# Nanobody substitutions at the interface with a UPF0033 domain

The target was a UPF0033 domain-containing protein from Actinomycetota.

Target sequence: MTDAPTGREVAVEVDASGMSCPMPVIELAKAVEGVAVGQIVRLLATDPAAKVDVPVWCRMQRQELTGQVERDRVWHFEVRRAH

Starting nanobody sequence: EVQLLESGGGEVQPGGSLRLSCAASGFTFSDYLLSWYRQAPGKQREWVSTIRYDHHAYYAESVKGRFTISRDNAKNTLYLQMSSLRAEDTAVYYCAATKKRGNYFIINDEGYVDYWGQGTLVTVKP

The predicted pose of the binder on its target:
């Protein structure tokens, strides 16, 4: 394993737009498992529940929420795999 | 048949600029991320930049602020505007296309690239 994480570069983008709770968090969880520790997953979601669910999931799973912005009615979450 | 054909490489002085192009054909553009990778002599190939169909772009930290990726979806052409070039930018530059996997795009892992161009050489003279 030669994965030296940059901490700033997105490795995977997951489009969960149009999905309802709990699907955006399920997709996030799956993507985080698929990246190396230290890499970032960017999740796109339109369900307003994701604004609560993603931070809660990150806290419960001890993953790092490194960014959260809304752009054009789409919420963009950046989550770094901590473990 | 998928084709990616790079052009625009050449020699340039430090601080100079070049614009690379990649003519793409044979696939549905909206299903693919387009990327630039580069390989310096004796080094591993490294990711430079990726752009989505909707023009959202990602950059490696080493080129951020100096390089601009763009795409013309009507002409199926990918561009890389390079400025403030340095000797460390000397490399063969490759155009790459990476297919969406379900609802996932892999941004910067060459292991997921579906199609590669042949490369175009950029030399920044010392």

Every structure and outcome described here was computed, and none was measured.

## CDR3 and CDR2 along the target strand

Mutant 1 carried F105W and N108D in the binder's CDR3 (numbering is sequential along each chain). Phe105 had shared a backbone hydrogen bond with target Glu13, and Asn108 had hydrogen-bonded to the backbone of target Val10. The mutant scored far below the starting design, which remained the current lead. No reliable binding mode emerged. An aspartate may have been unwelcome near the acidic target residue Glu9, but its effect could not be separated from that of the bulkier tryptophan.

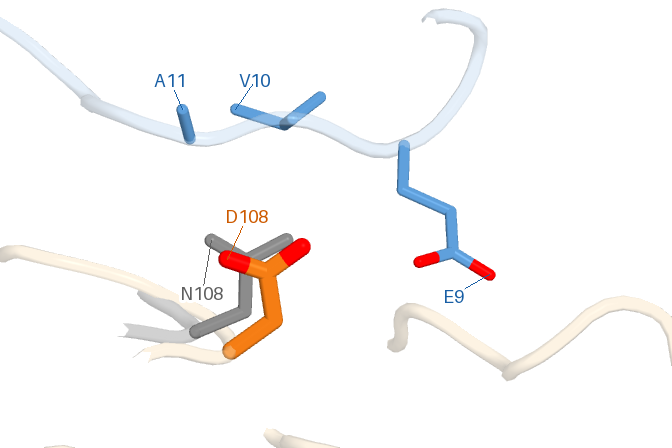
N108D near target Glu9, Val10 and Ala11, with the old side chain in gray, the new one in orange and target residues in blue. The close-ups each come from a single predicted structure, whose polar contacts are dashed; the description keeps to bonds found in a majority of the models.

Mutant 2 combined H56Y in CDR2 with N103G and Y104F in CDR3. His56 had contacted target Arg42, and Asn103 had hydrogen-bonded to target Asp15 and Glu27. Tyr104 had rested against target Val12, Val14 and Ala31 while bonding to the Glu27 backbone. This design was expected to be a much weaker binder and could not be placed with confidence. Glycine, which has no side chain and makes the backbone more flexible, may have loosened the loop.

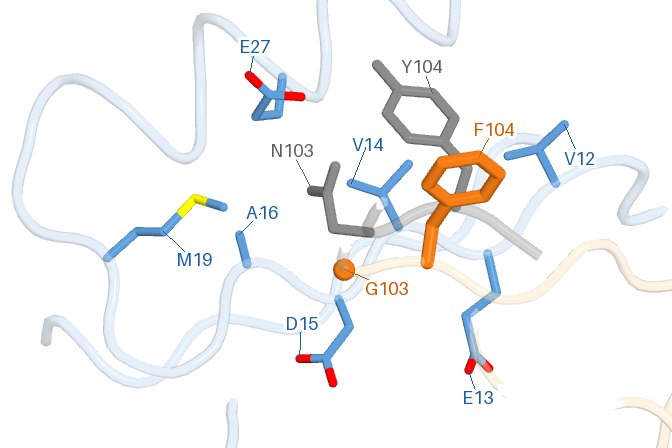
Y104F and N103G beside target Val12, Val14, Asp15 and Glu27.

Mutant 3 paired H56Y with N103F, again replacing the binder residues that faced target Arg42, Asp15 and Glu27. It scored about level with the current lead and was not kept. Tyr56 lay against target Arg42 and Arg71, while Phe103 preserved the backbone bond to target Asp15 and touched Met19 and Glu27. The new packing may have offset the lost hydrogen bonds.

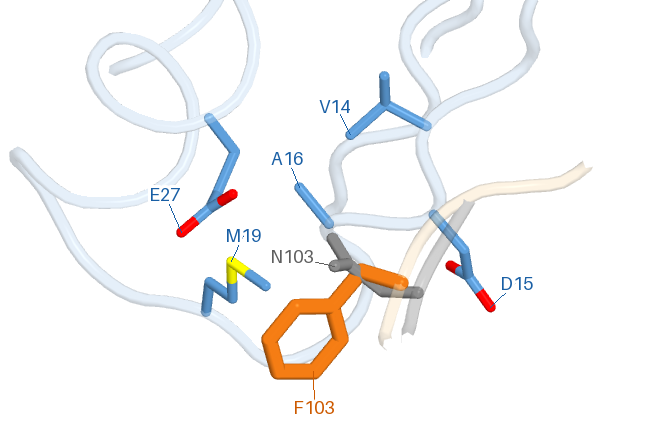
N103F with target Asp15, Met19 and Glu27.

Mutant 4 introduced H56W, opposite target Arg42, and I107W. Ile107 in CDR3 had lain across target Val10, Ala11 and Val12, pairing its backbone with that of Ala11. The mutant scored far below the current lead, with no dependable model of the complex. Tryptophan may have been too large for a position held so close to the target backbone, although neither substitution was tested alone.

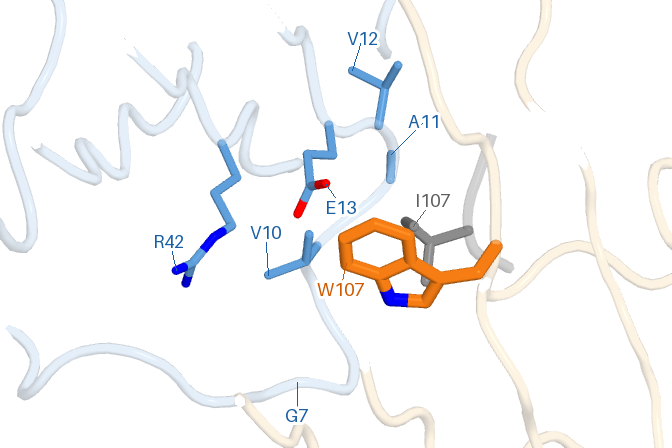
I107W beside target Val10, Ala11 and Val12.

## The surface between the target strand and helix

Mutant 5 carried Y104F and N108L. Tyr104 had spanned the target's strand (Val12, Val14) and helix (Glu27, Ala31), and Asn108 had bonded to the target Val10 backbone. Predicted binding was essentially unchanged, and the current lead stayed. The nanobody sat differently, however: Phe104 touched target Met19 and formed a backbone bond with Asp15, while Leu108 contacted target Val10 and Ala11 and formed a backbone bond with the latter. This shift made either substitution hard to judge in the original arrangement.

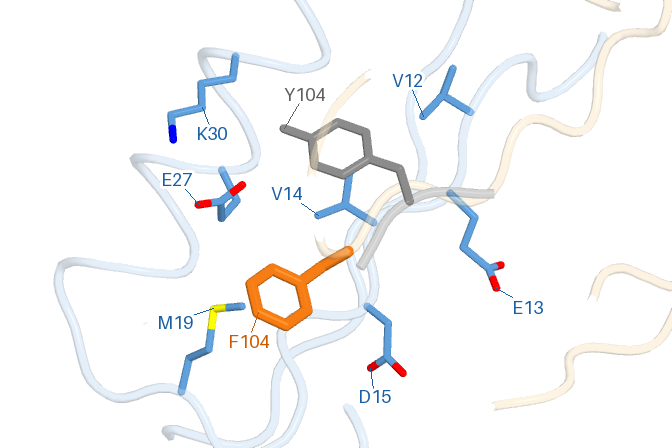
Y104F with target Val14, Asp15, Met19 and Glu27.

Mutant 6 combined H56R with Y104F, replacing the histidine against target Arg42 and removing the hydroxyl from the ring beside target Glu27. It was expected to be a much stronger binder and became the current lead. Arg56 formed a salt bridge with target Glu13, despite lying near the positive charge of target Arg42. Phe104 lost the hydrogen bond but added target Lys30 to its contacts with Val12, Val14 and Ala31. A nonpolar ring plausibly suited this largely hydrophobic surface, though the gain could not be assigned to either substitution alone.

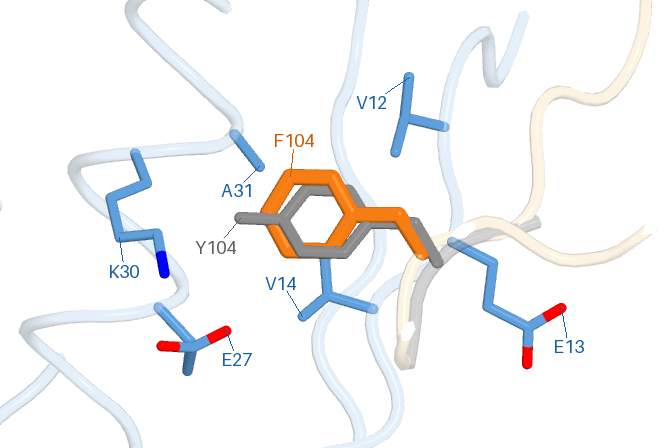
Y104F among target Val12, Val14, Lys30 and Ala31.

Mutant 7 altered consecutive CDR3 residues with F104I, F105Y and I106V. Phe104 had bridged the target's strand and helix, Phe105 had touched and backbone-bonded to target Glu13, and Ile106 had only grazed target Ala11 and Val12. The result scored far below the current lead. Tyr105 kept the backbone bond and Val106 remained peripheral, but Ile104 reached only target Val14. Binder Ile107 lost target Val12, and binder Tyr58 shifted its packing from target Val10 to Glu13. The shorter, β-branched isoleucine probably could not reach the helix.

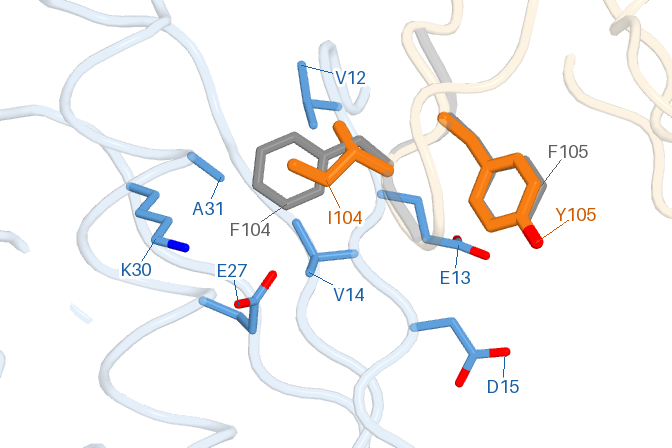
F104I and F105Y near target Glu13, Val14, Lys30 and Ala31.

Mutant 8 carried F104M and D109I. Phe104 had contacted target Val12, Val14, Lys30 and Ala31, whereas Asp109 in CDR3 had no stable partner. The mutant scored far above the current lead and replaced it. Met104 touched only target Val12 and Ala31, but Ile109 settled against target Ala11 and Val35. Binder Asn108 also gained target Ala11, binder Tyr112 hydrogen-bonded to the target Gly34 backbone, and binder Tyr58 moved its packing from target Val10 to Glu13. Exchanging a carboxylate for a hydrophobic group beside these nonpolar loop residues was a plausible, though not isolated, source of the gain.

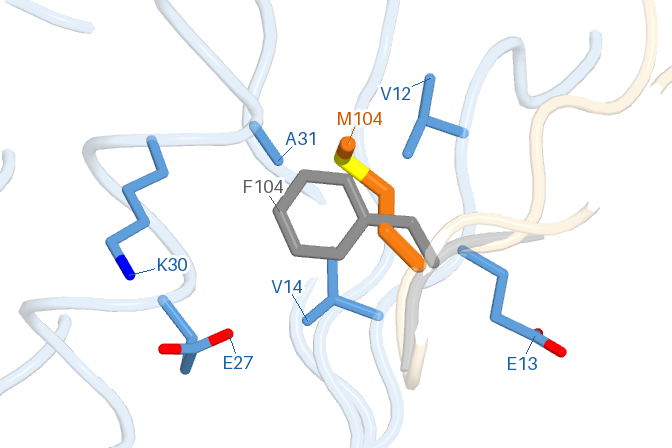
F104M with target Val12, Val14, Lys30 and Ala31.

Mutant 9 brought together R52Y, I106W and Y112T. Arg52 in CDR2 had formed a salt bridge with target Glu13, Ile106 had come to rest on target Val12, and Tyr112 had bonded to target Gly34. A much weaker binder was predicted. Tyr52 offered Glu13 only a hydrogen bond, and Thr112 made no lasting contact. Trp106 spread over target Val12, Gly34 and Val35, while binder Met104 moved from target Val12 to Lys30. The added packing apparently did not compensate for the polar losses, or the tryptophan crowded its neighbors.

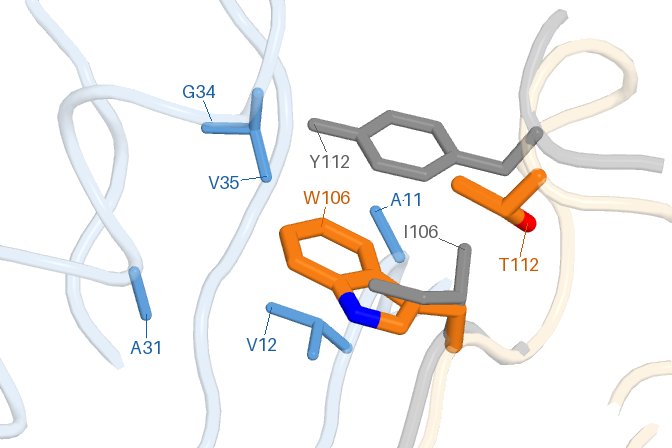
I106W and Y112T near target Val12, Gly34 and Val35.

Mutant 10 comprised Y53S, M104F and F105T. Tyr53 in CDR2 had made no persistent contact, Met104 had touched target Val12 and Ala31, and Phe105 had engaged target Glu13 through its backbone. This mutant scored above the current lead, and all three substitutions were carried forward. Phe104 contacted target Val14, Lys30 and Ala31, Thr105 kept the backbone bond, and Ser53 stayed out of the interface. The ring may have fitted the helix better, and threonine favors the extended backbone needed for strand pairing, but their contributions were not resolved.

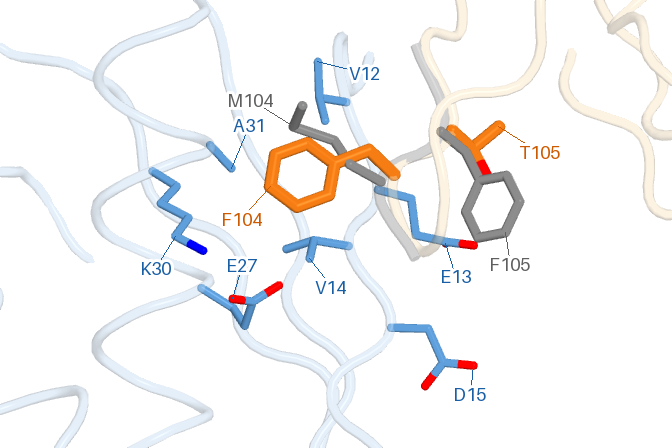
M104F and F105T beside target Glu13, Val14, Lys30 and Ala31.

## The target loop around Ala11

Mutant 11 carried Y58N and I109F. Tyr58 in CDR2 had both leaned on and hydrogen-bonded to target Glu13, and Ile109 had touched target Ala11. The design was expected to be a much weaker binder than the current lead, and its placement was uncertain. Asparagine may have been too short to stand in for tyrosine, or phenylalanine too bulky beside Ala11.

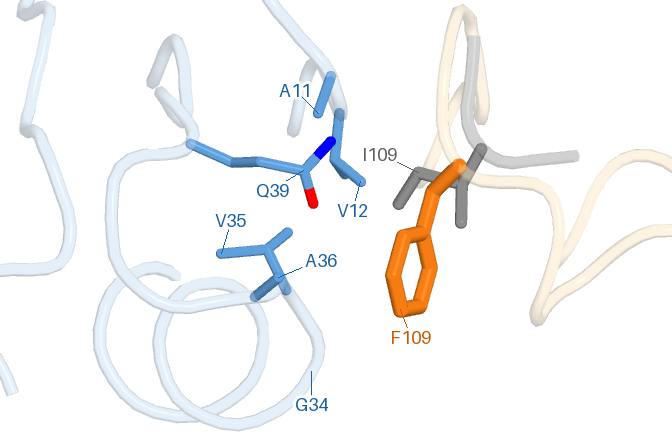
I109F with target Ala11, Val35 and Gln39.

Mutant 12 introduced I107F, N108P and I109F. All three original residues had touched target Ala11, with Ile107 bonding to its backbone and Asn108 to that of target Val10. The mutant scored far below the current lead and yielded no convincing complex. Proline restricts the backbone and lacks an amide hydrogen, so it may have distorted this segment, particularly between two enlarged side chains.

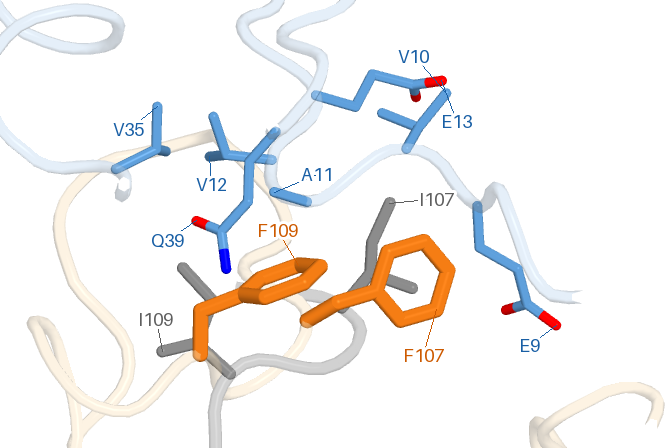
I109F and I107F near target Val10, Ala11, Val12 and Val35.

Mutant 13 combined F104V, T105H and I107M. Phe104 had contacted target Val14, Lys30 and Ala31, Thr105 had paired with the target Glu13 backbone, and Ile107 had covered target Val10 through Val12. Predicted binding was much weaker. The backbone bonds survived and His105 rested against Glu13, but Val104 retained only Val14 and Met107 no longer packed against Ala11. Binder Tyr112 also lost its bond to target Gly34. As in mutant 7, a small residue at binder position 104 left the helix uncovered, which probably contributed.

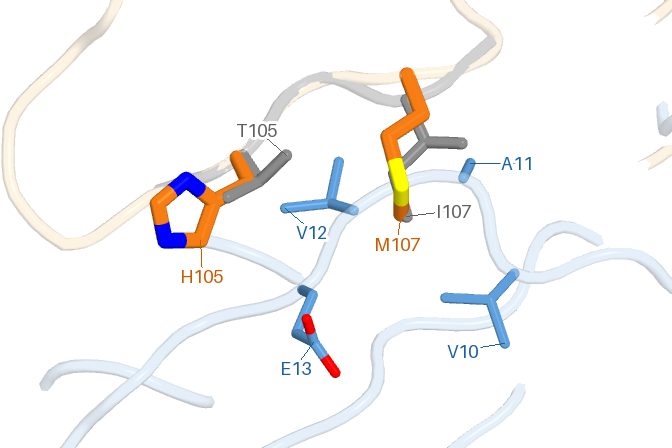
I107M and T105H along target Val10, Ala11, Val12 and Glu13.

## Target Glu13 and the surrounding surface

Mutant 14 carried R56H and G111K. Arg56 had formed a salt bridge with target Glu13 close to target Arg42, and Gly111 in CDR3 had no regular contact. The mutant scored on a par with the current lead and was not adopted. Neither new residue engaged the target steadily, and binder Ile106 lost target Val12. The salt bridge thus seemed dispensable here, perhaps because repulsion from Arg42 had offset it.

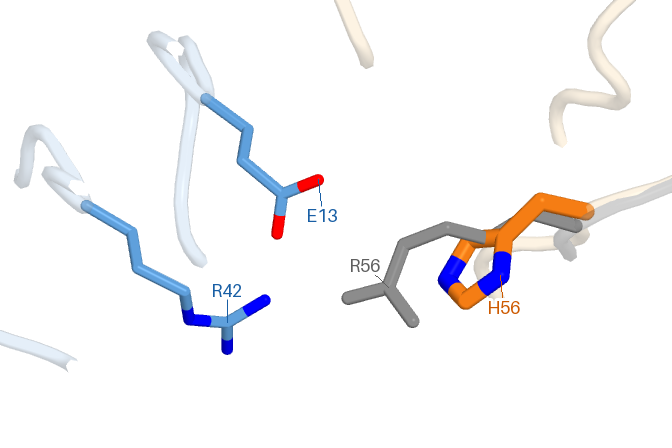
R56H beside target Glu13 and Arg42.

Mutant 15 paired R56K with Y112S, changing the binder residues bonded to target Glu13 and Gly34. It was expected to bind about as well as the current lead, which was retained. Lys56 kept the salt bridge without the close approach to target Arg42, Ser112 had no stable contact, and binder Ile106 again lost target Val12. Either the Gly34 bond mattered little or the lysine compensated for its loss.

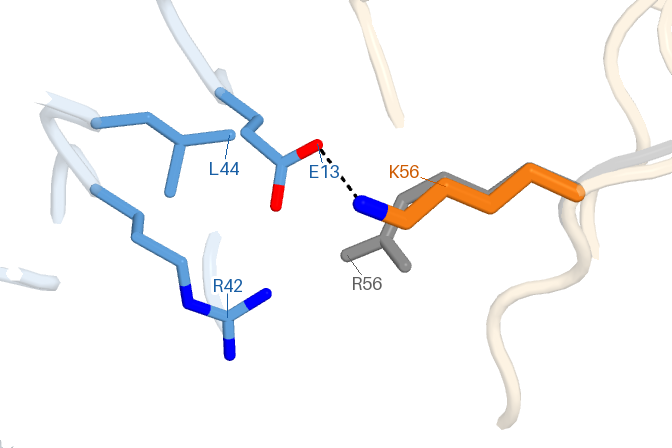
R56K with target Glu13, Arg42 and Leu44.

Mutant 16 introduced R56N and I109T, where arginine had paired with target Glu13 and isoleucine had touched target Ala11. It scored far below the current lead. Asn56 made no lasting contact, and Thr109 only brushed the target. Binder Arg52 lost its salt bridge too, while binder Tyr58 and Ile107 lost packing against target Glu13 and Val12, respectively. New contacts from binder Phe104 to target Val12, and from the binder Asn108 backbone to target Ala11 and Gln39, did not compensate. Since mutant 14 had tolerated losing Arg56, the polar residue at 109 or the loss of both salt bridges seemed the likelier cause.

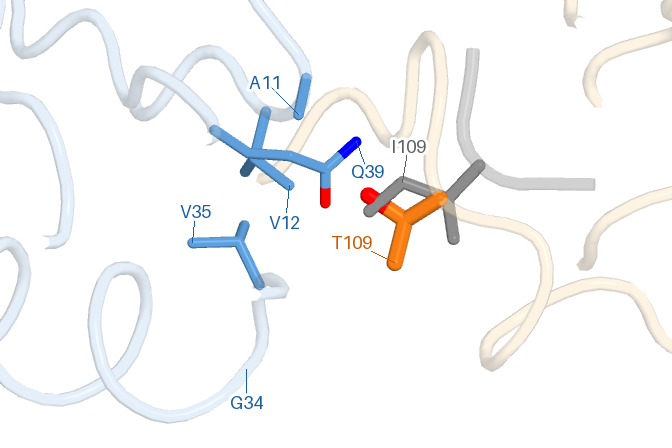
I109T near target Ala11, Gly34, Val35 and Gln39.

Mutant 17 carried F104L and T105F. Phe104 had lain against target Val14, Lys30 and Ala31, and Thr105 had bonded to the target Glu13 backbone. The design was expected to be a weaker binder than the current lead. Phe105 kept that bond and added packing against Glu13, but Leu104 touched only target Val12, and binder Ile107 lost target Val10. Lost contact with the helix was again a likely factor.

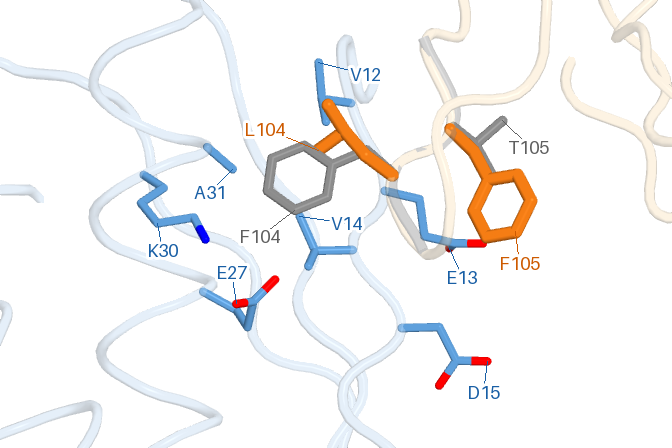
F104L and T105F with target Val12, Glu13, Val14 and Ala31.

Mutant 18 combined T105N and I107N. Thr105 and Ile107 had made backbone bonds to target Glu13 and Ala11, respectively, with the isoleucine also covering target Val10 through Val12. The mutant scored far below the current lead, and no trustworthy bound arrangement was found. Asparagine is polar and a poor strand former, so it may have undermined both the packing and the backbone pairing.

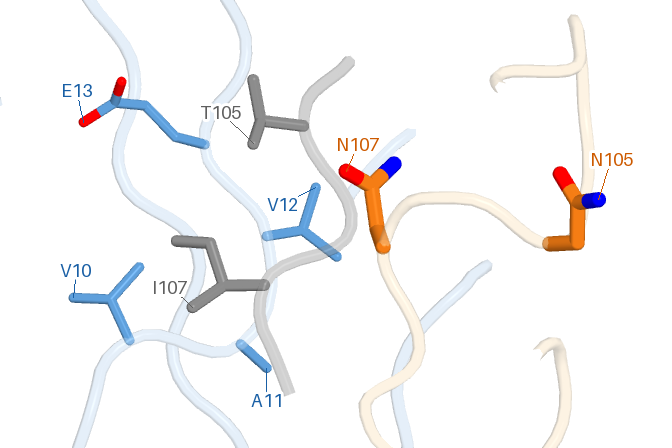
I107N and T105N, overlaid on the earlier design's pose, beside target Val10, Ala11, Val12 and Glu13.

## The interface as a whole

The best design overall was mutant 10, which was expected to be a much stronger binder than the starting nanobody. It differed from the start by Y53S, H56R, Y104F, F105T and D109I.

Final sequence: EVQLLESGGGEVQPGGSLRLSCAASGFTFSDYLLSWYRQAPGKQREWVSTIRSDHRAYYAESVKGRFTISRDNAKNTLYLQMSSLRAEDTAVYYCAATKKRGNFTIINIEGYVDYWGQGTLVTVKP

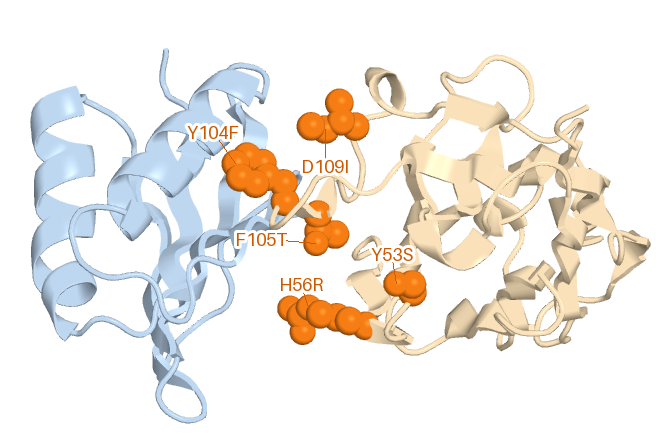
The whole final complex, with the target in pale blue, the binder in pale orange and side chains that differ from the start as orange spheres.

The predictions favored an extended CDR3 in which binder positions 103, 105 and 107 paired with the backbone of target Asp15, Glu13 and Ala11. Asparagine or phenylalanine served at 103, and threonine or phenylalanine at 105. Around this pairing, they favored hydrophobic side chains of the right shape: phenylalanine or methionine at 104 to reach the target helix, isoleucine at 107 over target Val10 through Val12, and isoleucine at 109 beside target Ala11. In CDR2, the best-scoring designs presented Arg52 and Tyr58 to target Glu13, while position 56 accepted arginine, lysine or histidine.

The predictions disfavored binders with glycine at 103, with valine, isoleucine or leucine at 104, with aromatic or polar residues at 107 or 109, or with aspartate or proline at 108. Replacing Arg52 or Tyr58 also accompanied large predicted losses. Because these substitutions always came with others, each warning was an inference from combined changes.